# Side-chain mutations in a minibinder against E9imm peptide

The starting design is a helical minibinder of 94 residues that rests its first helix against E9imm peptide from Streptomycetaceae, with support from its third helix. None of these binders has been made or assayed, so every structure and binding effect is a prediction.

Target sequence: MRGDASAGTDRRMGRGEALALVRRLLDDTGDTGEAEADEILDALKRGLGCPHISDYVYWPLPGSDPTPEEIVDRALAYRPIAL

Starting binder sequence: SKLYRMKLRKFIEKLEQTMDLAERVFAKLLKDSEDEDLIRIIEENKNFVENSLNEKERDLNEVKTPESLAETMSQLMQLHAFVIDFYKEIKRLQ

Predicted starting complex, target first:
């Protein structure tokens, strides 16, 4: 039952909010310190359901220069492997 | 720079995550497999992955430039993906 098990609240964060946060991480000229960056990354991990968001931001695929949109969309496509 | 320091911190995190993932993947595959040929293949790939991870850890101790860090990270990400793909392939064969 998609409606009961996958309601939007499971994602926690809207795409617009995620984009704003990713843009802040990529802004090397801003006042965002490492502690704040860690808080942003934690919020993105929880809000997008993707533990790998920091890789997408700091270590993108070789030859890519992803936009914040591409980063967020990649995170939204993540599917965990149960071990 | 701030961005470089974050890159380095996230590389170290990725290395630790990959070591943990590999340990758990290979332990589970060896636990679940009874086919002697598959067990041999799993053990051979476990050794390959462990040796490769140890090499990346040693490279980190010697890495001093952004360019060499990027190459090492690329190799680490490929190794991480290999562990996941290897798990899926062995499970498909069983």
């Amino acid at each position: 039952m998609r409606g009961d098990a996958s309601a939007g609240t499971d994602r926690r964060m809207g795409r617009g909010e995620a984009l704003a946060l990713v843009r802040r991480l990529l802004d090397d000229t801003g006042d965002t310190g490492e502690a704040e960056a860690d808080e942003i990354l934690d919020a993105l991990k929880r809000g997008l359901g993707c533990p790998h968001i920091s890789d997408y931001v700091y270590w993108p695929l070789p030859g890519s220069d992803p936009t914040p949109e591409e980063i967020v969309d990649r995170a939204l496509a993540y599917r965990p492997i149960a071990l | 720079s701030k961005l470089y320091r974050m890159k380095l911190r996230k590389f170290i995190e990725k290395l630790e995550q990959t070591m943990d993932l590999a340990e758990r993947v290979f332990a589970k595959l060896l636990k679940d497999s009874e086919d002697e040929d598959l067990i041999r293949i799993i053990e051979e790939n476990k050794n390959f992955v462990e040796n490769s991870l140890n090499e990346k850890e040693r490279d980190l101790n010697e890495v001093k430039t952004p360019e060499s860090l990027a190459e090492t990270m690329s190799q680490l990400m490929q190794l991480h993906a290999f562990v996941i793909d290897f798990y899926k392939e062995i499970k498909r064969l069983q």

On binder helix 1, Arg5, Arg9, Lys10 and Lys14 form salt bridges with an acidic surface made of target Glu34, Asp38 and Asp55. Binder Leu3, Met6 and Lys7 gather around target Tyr58, while Leu69 and Met73 of binder helix 3 lean on target Trp59. Each design below mutates the parent, meaning the best binder so far.

## Lys7 to Tyr

Problem: What happens when Lys7 in helix 1 becomes Tyr?

Solution: Predicted binding is reduced, and the parent stays. Lys7 lies against target Tyr58 and Trp59 and hydrogen-bonds to both. The mutant cannot be placed reliably, so crowding by the new ring is only a possible explanation.

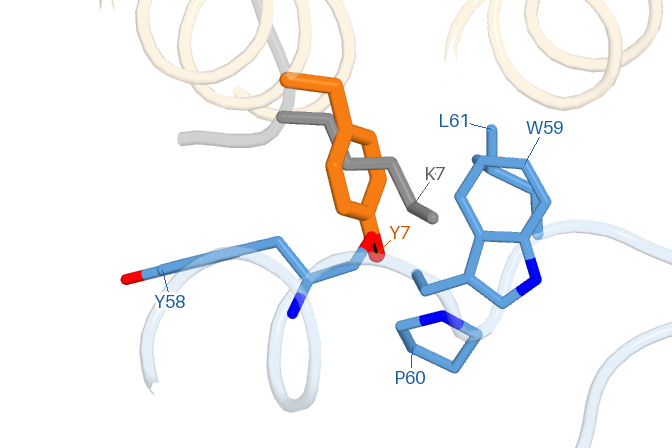
Lys7 to Tyr beside target Tyr58 and Trp59, with the old side chain gray, the new one orange and target residues blue. Here and below, any dashes link polar atoms that lie close in one sampled model; a bond that most other predictions lack is treated as absent in the text.

## Arg9 to Lys and Lys88 to His

Problem: How does the design fare with Arg9 to Lys in helix 1 and Lys88 to His in helix 3?

Solution: Predicted binding is greatly improved, and this becomes the parent. Arg9 pairs with target Glu34 and Asp38, whereas Lys9 here pairs only with Asp38. Neither residue at position 88 holds a steady contact. Binder Lys10 gains contact with target Leu41, and binder Glu13 comes near the like-charged target Asp38. These shifts do not readily explain the gain, and neither mutation can be credited alone.

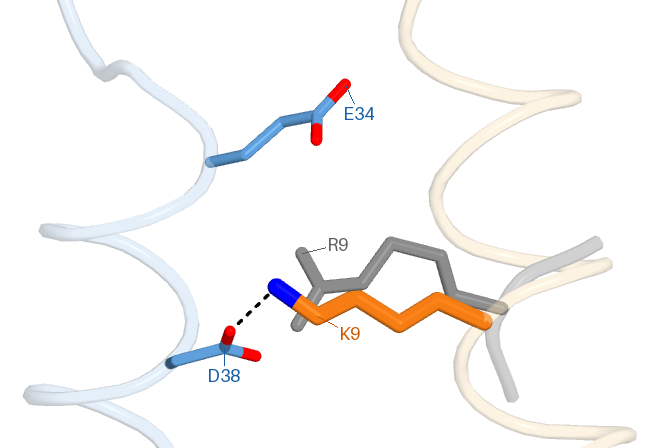
Arg9 to Lys with target Glu34 and Asp38.

## Lys7 to Ile and Lys10 to Ser

Problem: What follows from Lys7 to Ile and Lys10 to Ser, both in helix 1?

Solution: The pair is predicted to stabilize the complex and is carried forward. Ile7 keeps contact with target Tyr58 and Trp59, without the hydrogen bonds. Ser10 gives up target Asp38 and Leu41, stays against Ser54 and Tyr58, and hydrogen-bonds to Trp59. Binder Glu13 trades its closeness to target Asp38 for a hydrogen bond to Ser54, and binder Lys2 meets target Gly33. Eased charge repulsion may contribute.

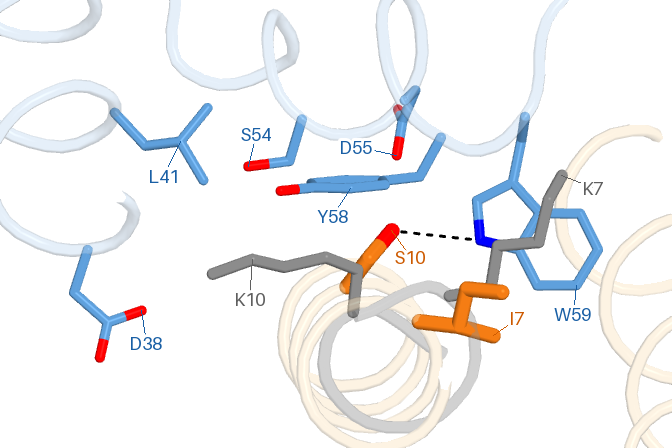
Lys7 to Ile and Lys10 to Ser among target Asp38, Ser54, Tyr58 and Trp59.

## Leu21 to Arg and Arg24 to Val

Problem: Farther along helix 1, what do Leu21 to Arg and Arg24 to Val do?

Solution: They sharply reduce predicted binding and are dropped. Leu21 grazes target Ile81, and Arg24 rests on target Leu83. The mutant has no dependable placement, but a charge near the former and a shorter reach toward the latter may suit this nonpolar tail poorly.

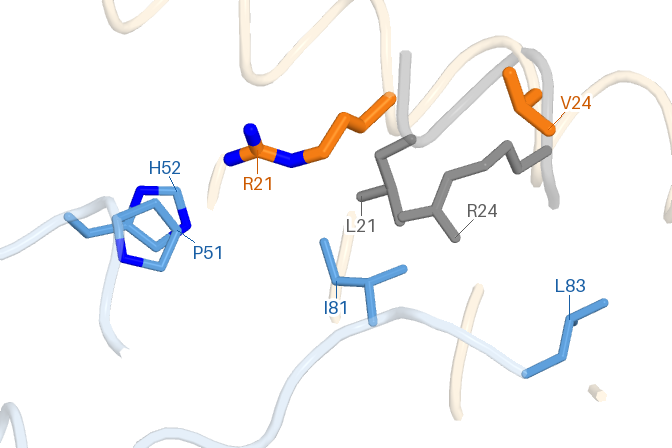
Leu21 to Arg and Arg24 to Val near target Ile81 and Leu83.

## Lys14 to Asn and Met73 to Tyr

Problem: What is the effect of Lys14 to Asn in helix 1 with Met73 to Tyr in helix 3?

Solution: They are predicted to destabilize the complex strongly, so the parent stands. Lys14 forms a salt bridge with target Asp55 and a hydrogen bond with His52, while Met73 touches target Trp59. The new arrangement is uncertain, though a neutral Asn could not keep that salt bridge.

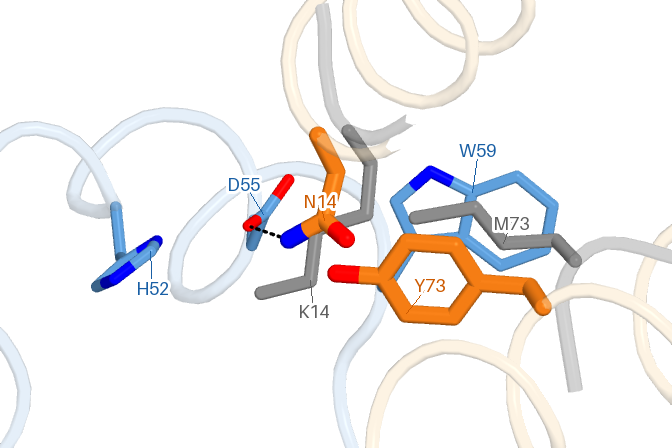
Lys14 to Asn and Met73 to Tyr with target His52, Asp55 and Trp59.

## Leu30 to Phe and Tyr87 to Lys

Problem: How does the complex respond to Leu30 to Phe in helix 1 and Tyr87 to Lys in helix 3?

Solution: Predicted binding is much reduced, and neither is kept. Position 30 makes no lasting target contact either way. Lys87 preserves the tyrosine's contact with target Ile81 and its hydrogen bond to the Ala82 backbone, but target Leu83 loses both this side chain and binder Val25. Uncovering that leucine may be costly, although Phe30 could also disturb the binder's fold.

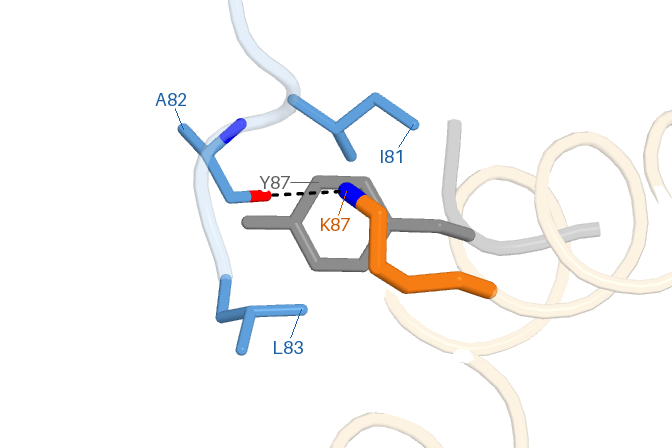
Tyr87 to Lys beside target Ile81, Ala82 and Leu83.

## Arg5 to Lys and Tyr87 to Ile

Problem: What about Arg5 to Lys in helix 1, combined with Tyr87 to Ile?

Solution: Predicted binding is again greatly reduced, and the parent remains. Arg5 forms a salt bridge with target Glu34, and Tyr87 spans target Ile81 to Leu83. Shorter replacements might reach these partners less well, but there is no trustworthy model of the mutant complex to show it.

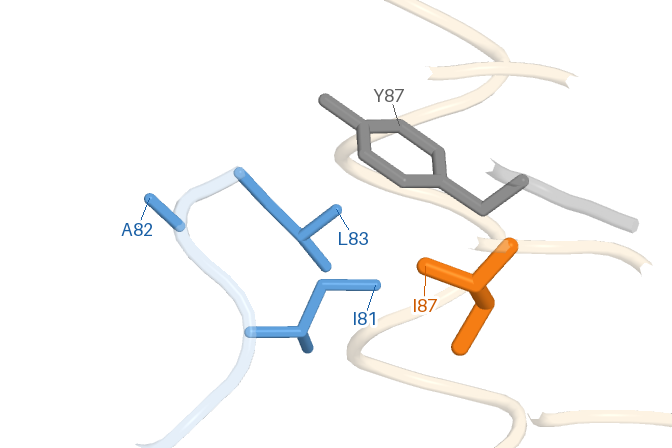
Tyr87 to Ile, laid onto the parent's pose, with target Ile81, Ala82 and Leu83.

## Glu13 to His

Problem: What does Glu13 to His in helix 1 change?

Solution: It is predicted to destabilize the complex, so Glu13 stays. The glutamate makes a salt bridge with target Lys45 and a hydrogen bond with Ser54. His13 only hydrogen-bonds to target Lys45, suggesting that a negative charge is useful here.

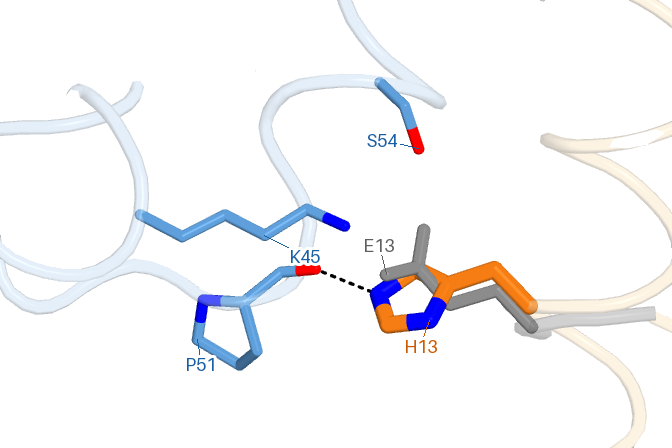
Glu13 to His with target Lys45, Pro51 and Ser54.

## Ser10 to Val

Problem: How does Ser10 to Val compare with the parent?

Solution: Predicted binding is improved, giving a new parent. Ser10 touches target Ser54 and Tyr58 and hydrogen-bonds to Trp59. Val10 forgoes that bond but nestles against these residues and target Asp55, while binder Ile7 gains a backbone hydrogen bond to target Trp59. A compact nonpolar group seems to fit this partly aromatic site better.

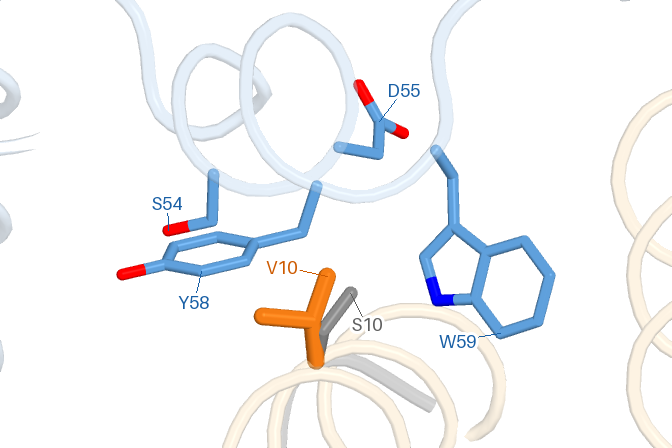
Ser10 to Val among target Ser54, Asp55, Tyr58 and Trp59.

## Phe11 to Ala

Problem: What comes of Phe11 to Ala in helix 1?

Solution: The mutation is predicted to stabilize the complex and joins the parent. Both side chains only brush target Trp59, so the contacts leave the gain unexplained.

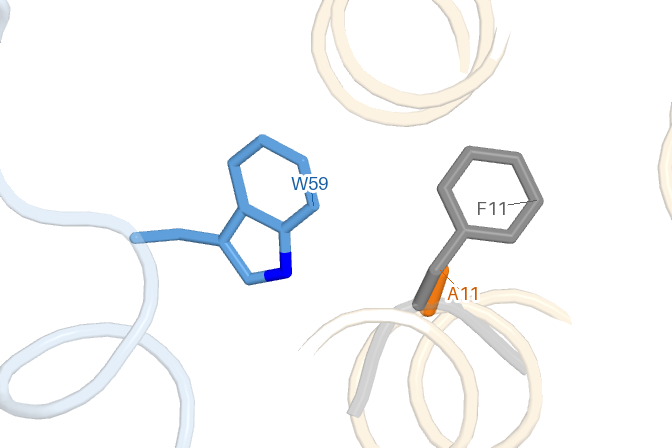
Phe11 to Ala near target Trp59.

## Asp37 to Glu

Problem: What does Asp37 to Glu in helix 2 do?

Solution: Predicted binding is essentially unchanged, and the parent keeps Asp37. Neither residue engages the target steadily, and the charge is the same.

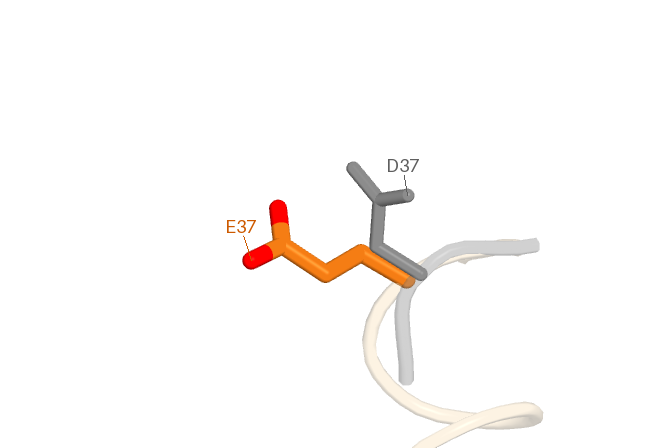
Asp37 to Glu, with no target residue near enough to draw.

## Met6 to Tyr and His88 to Lys

Problem: How do Met6 to Tyr in helix 1 and His88 to Lys in helix 3 fare?

Solution: Predicted binding is heavily reduced, and both are discarded. Tyr6 retains the methionine's contacts with target Glu34, Ala37 and Tyr58, adds Leu41 and hydrogen-bonds to Asp38. Binder Lys28 also reaches target Leu83, but binder Ile7 loses target Tyr58. Added contacts evidently need not help. Position 88 only skims target Ile81 in either form, yet its share of the loss cannot be excluded.

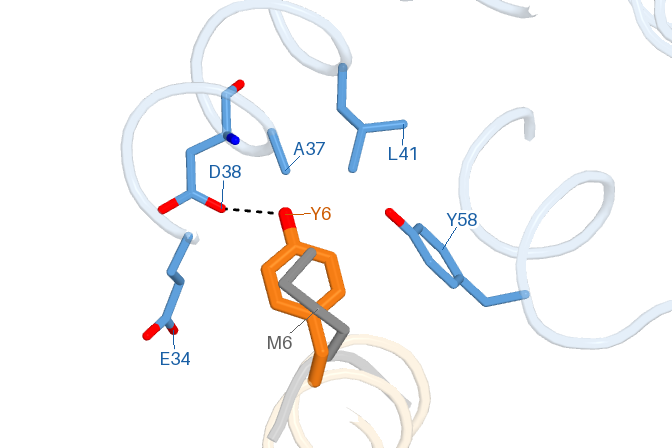
Met6 to Tyr with target Glu34, Ala37, Asp38, Leu41 and Tyr58.

## Leu3 to Tyr and Leu69 to Asp

Problem: What results from Leu3 to Tyr in helix 1 and Leu69 to Asp in helix 3?

Solution: The pair is predicted to destabilize the complex severely and is set aside. Tyr3 contacts target Tyr58 as Leu3 does, but Asp69 loses the leucine's hold on target Trp59, plausibly because a carboxylate is a poor partner for that ring. Binder Lys14 and Gln17 lose hydrogen bonds to target His52, and binder Val25 leaves target Leu83, though binder Arg5 gains packing against target Glu34.

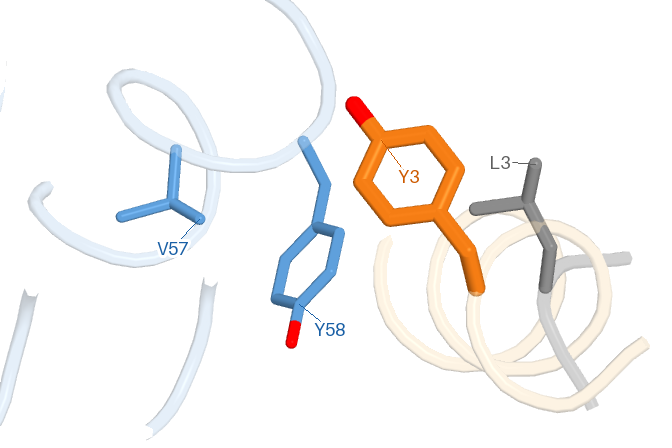
Leu3 to Tyr beside target Val57 and Tyr58.

## Val10 to Leu and Leu69 to Tyr

Problem: What happens with Val10 to Leu and Leu69 to Tyr?

Solution: Predicted binding is far below the parent's, so neither is adopted. Val10 sits against target Ser54, Tyr58 and Trp59, and binder Leu69 shares that tryptophan. Larger residues may overfill the area, though the mutant's position is too uncertain to tell.

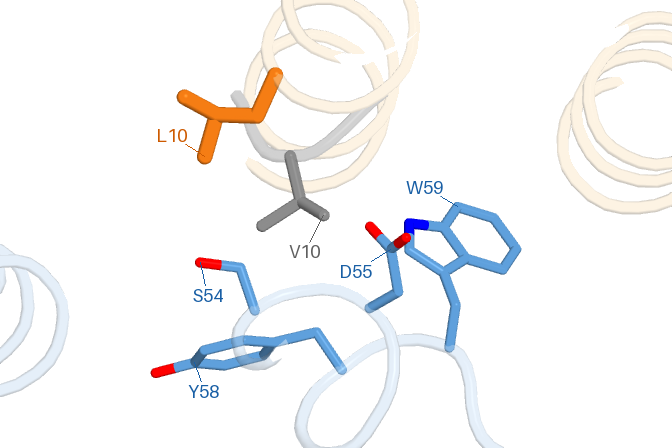
Val10 to Leu, laid onto the parent's pose, with target Ser54, Asp55, Tyr58 and Trp59.

## Val10 to Tyr and Met73 to Lys

Problem: How does the design respond to Val10 to Tyr and Met73 to Lys?

Solution: The complex is predicted to be greatly destabilized, and the parent is retained. Tyr10 reaches target Leu41 and hydrogen-bonds to Asp38, and Lys73 forms a salt bridge with target Asp55, but both positions lose target Trp59. Binder Ile7 loses its hydrogen bond to that tryptophan and its contact with target Tyr58, and binder Met6 leaves target Ala37. New contacts from binder Arg24 and Met77 apparently cannot make up for the disrupted aromatic site.

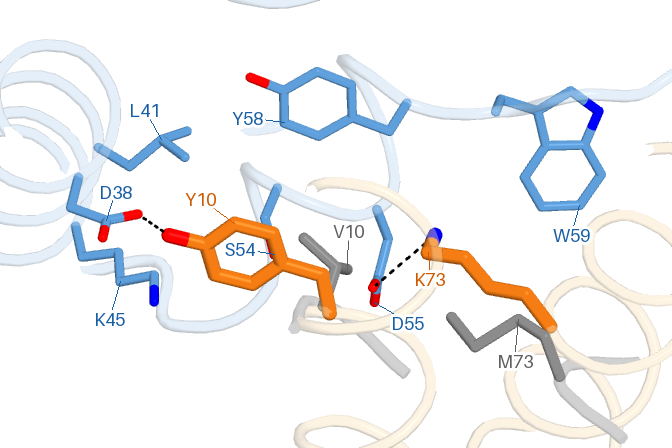
Val10 to Tyr and Met73 to Lys among target Asp38, Leu41, Asp55, Tyr58 and Trp59.

## Lys14 to Thr and Leu69 to Phe

Problem: What is the effect of Lys14 to Thr with Leu69 to Phe?

Solution: Predicted binding is steeply reduced, and the parent holds. Lys14 engages target His52 and Asp55, and Leu69 touches target Trp59. Threonine cannot supply the salt bridge to Asp55, but with paired mutations and an unresolved pose, the cause stays open.

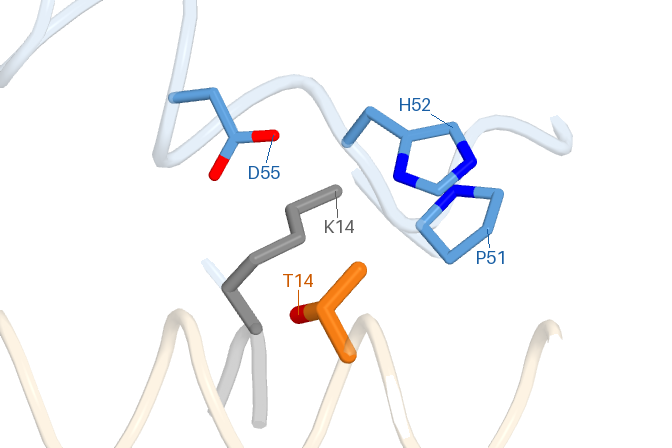
Lys14 to Thr, laid onto the parent's pose, with target Pro51, His52 and Asp55.

## The resulting design and what the target favors

The best design carries Lys7 to Ile, Arg9 to Lys, Lys10 to Val, Phe11 to Ala and Lys88 to His. Its predicted binding is greatly improved over the start, and its interface is modelled with confidence.

Final binder sequence: SKLYRMILKVAIEKLEQTMDLAERVFAKLLKDSEDEDLIRIIEENKNFVENSLNEKERDLNEVKTPESLAETMSQLMQLHAFVIDFYHEIKRLQ

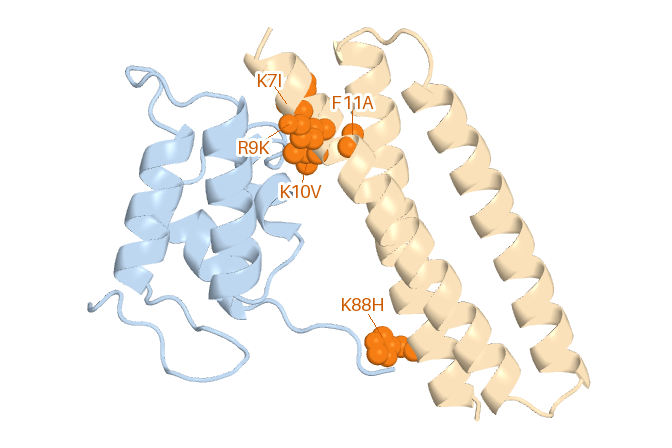
The whole final complex, with the target pale blue, the binder pale orange and side chains that differ from the start as orange spheres.

The predictions favor nonpolar, nonaromatic side chains around target Tyr58 and Trp59, supplied by binder Leu3, Met6, Ile7, Val10, Leu69 and Met73, with a small Ala11 nearby. Around this core they favor complementary charges: binder Arg5 and Lys9 facing target Glu34 and Asp38, binder Glu13 facing target Lys45, and binder Lys14 facing target Asp55. Binder Val25, Ile84 and Tyr87 cover the target's nonpolar tail at Ile81 and Leu83.

The predictions disfavor designs that bring aromatic rings or new charges into the core, remove the charges at binder positions 13 and 14, or uncover the tail. Much of that evidence comes from paired mutations, so it describes regions more securely than individual residues.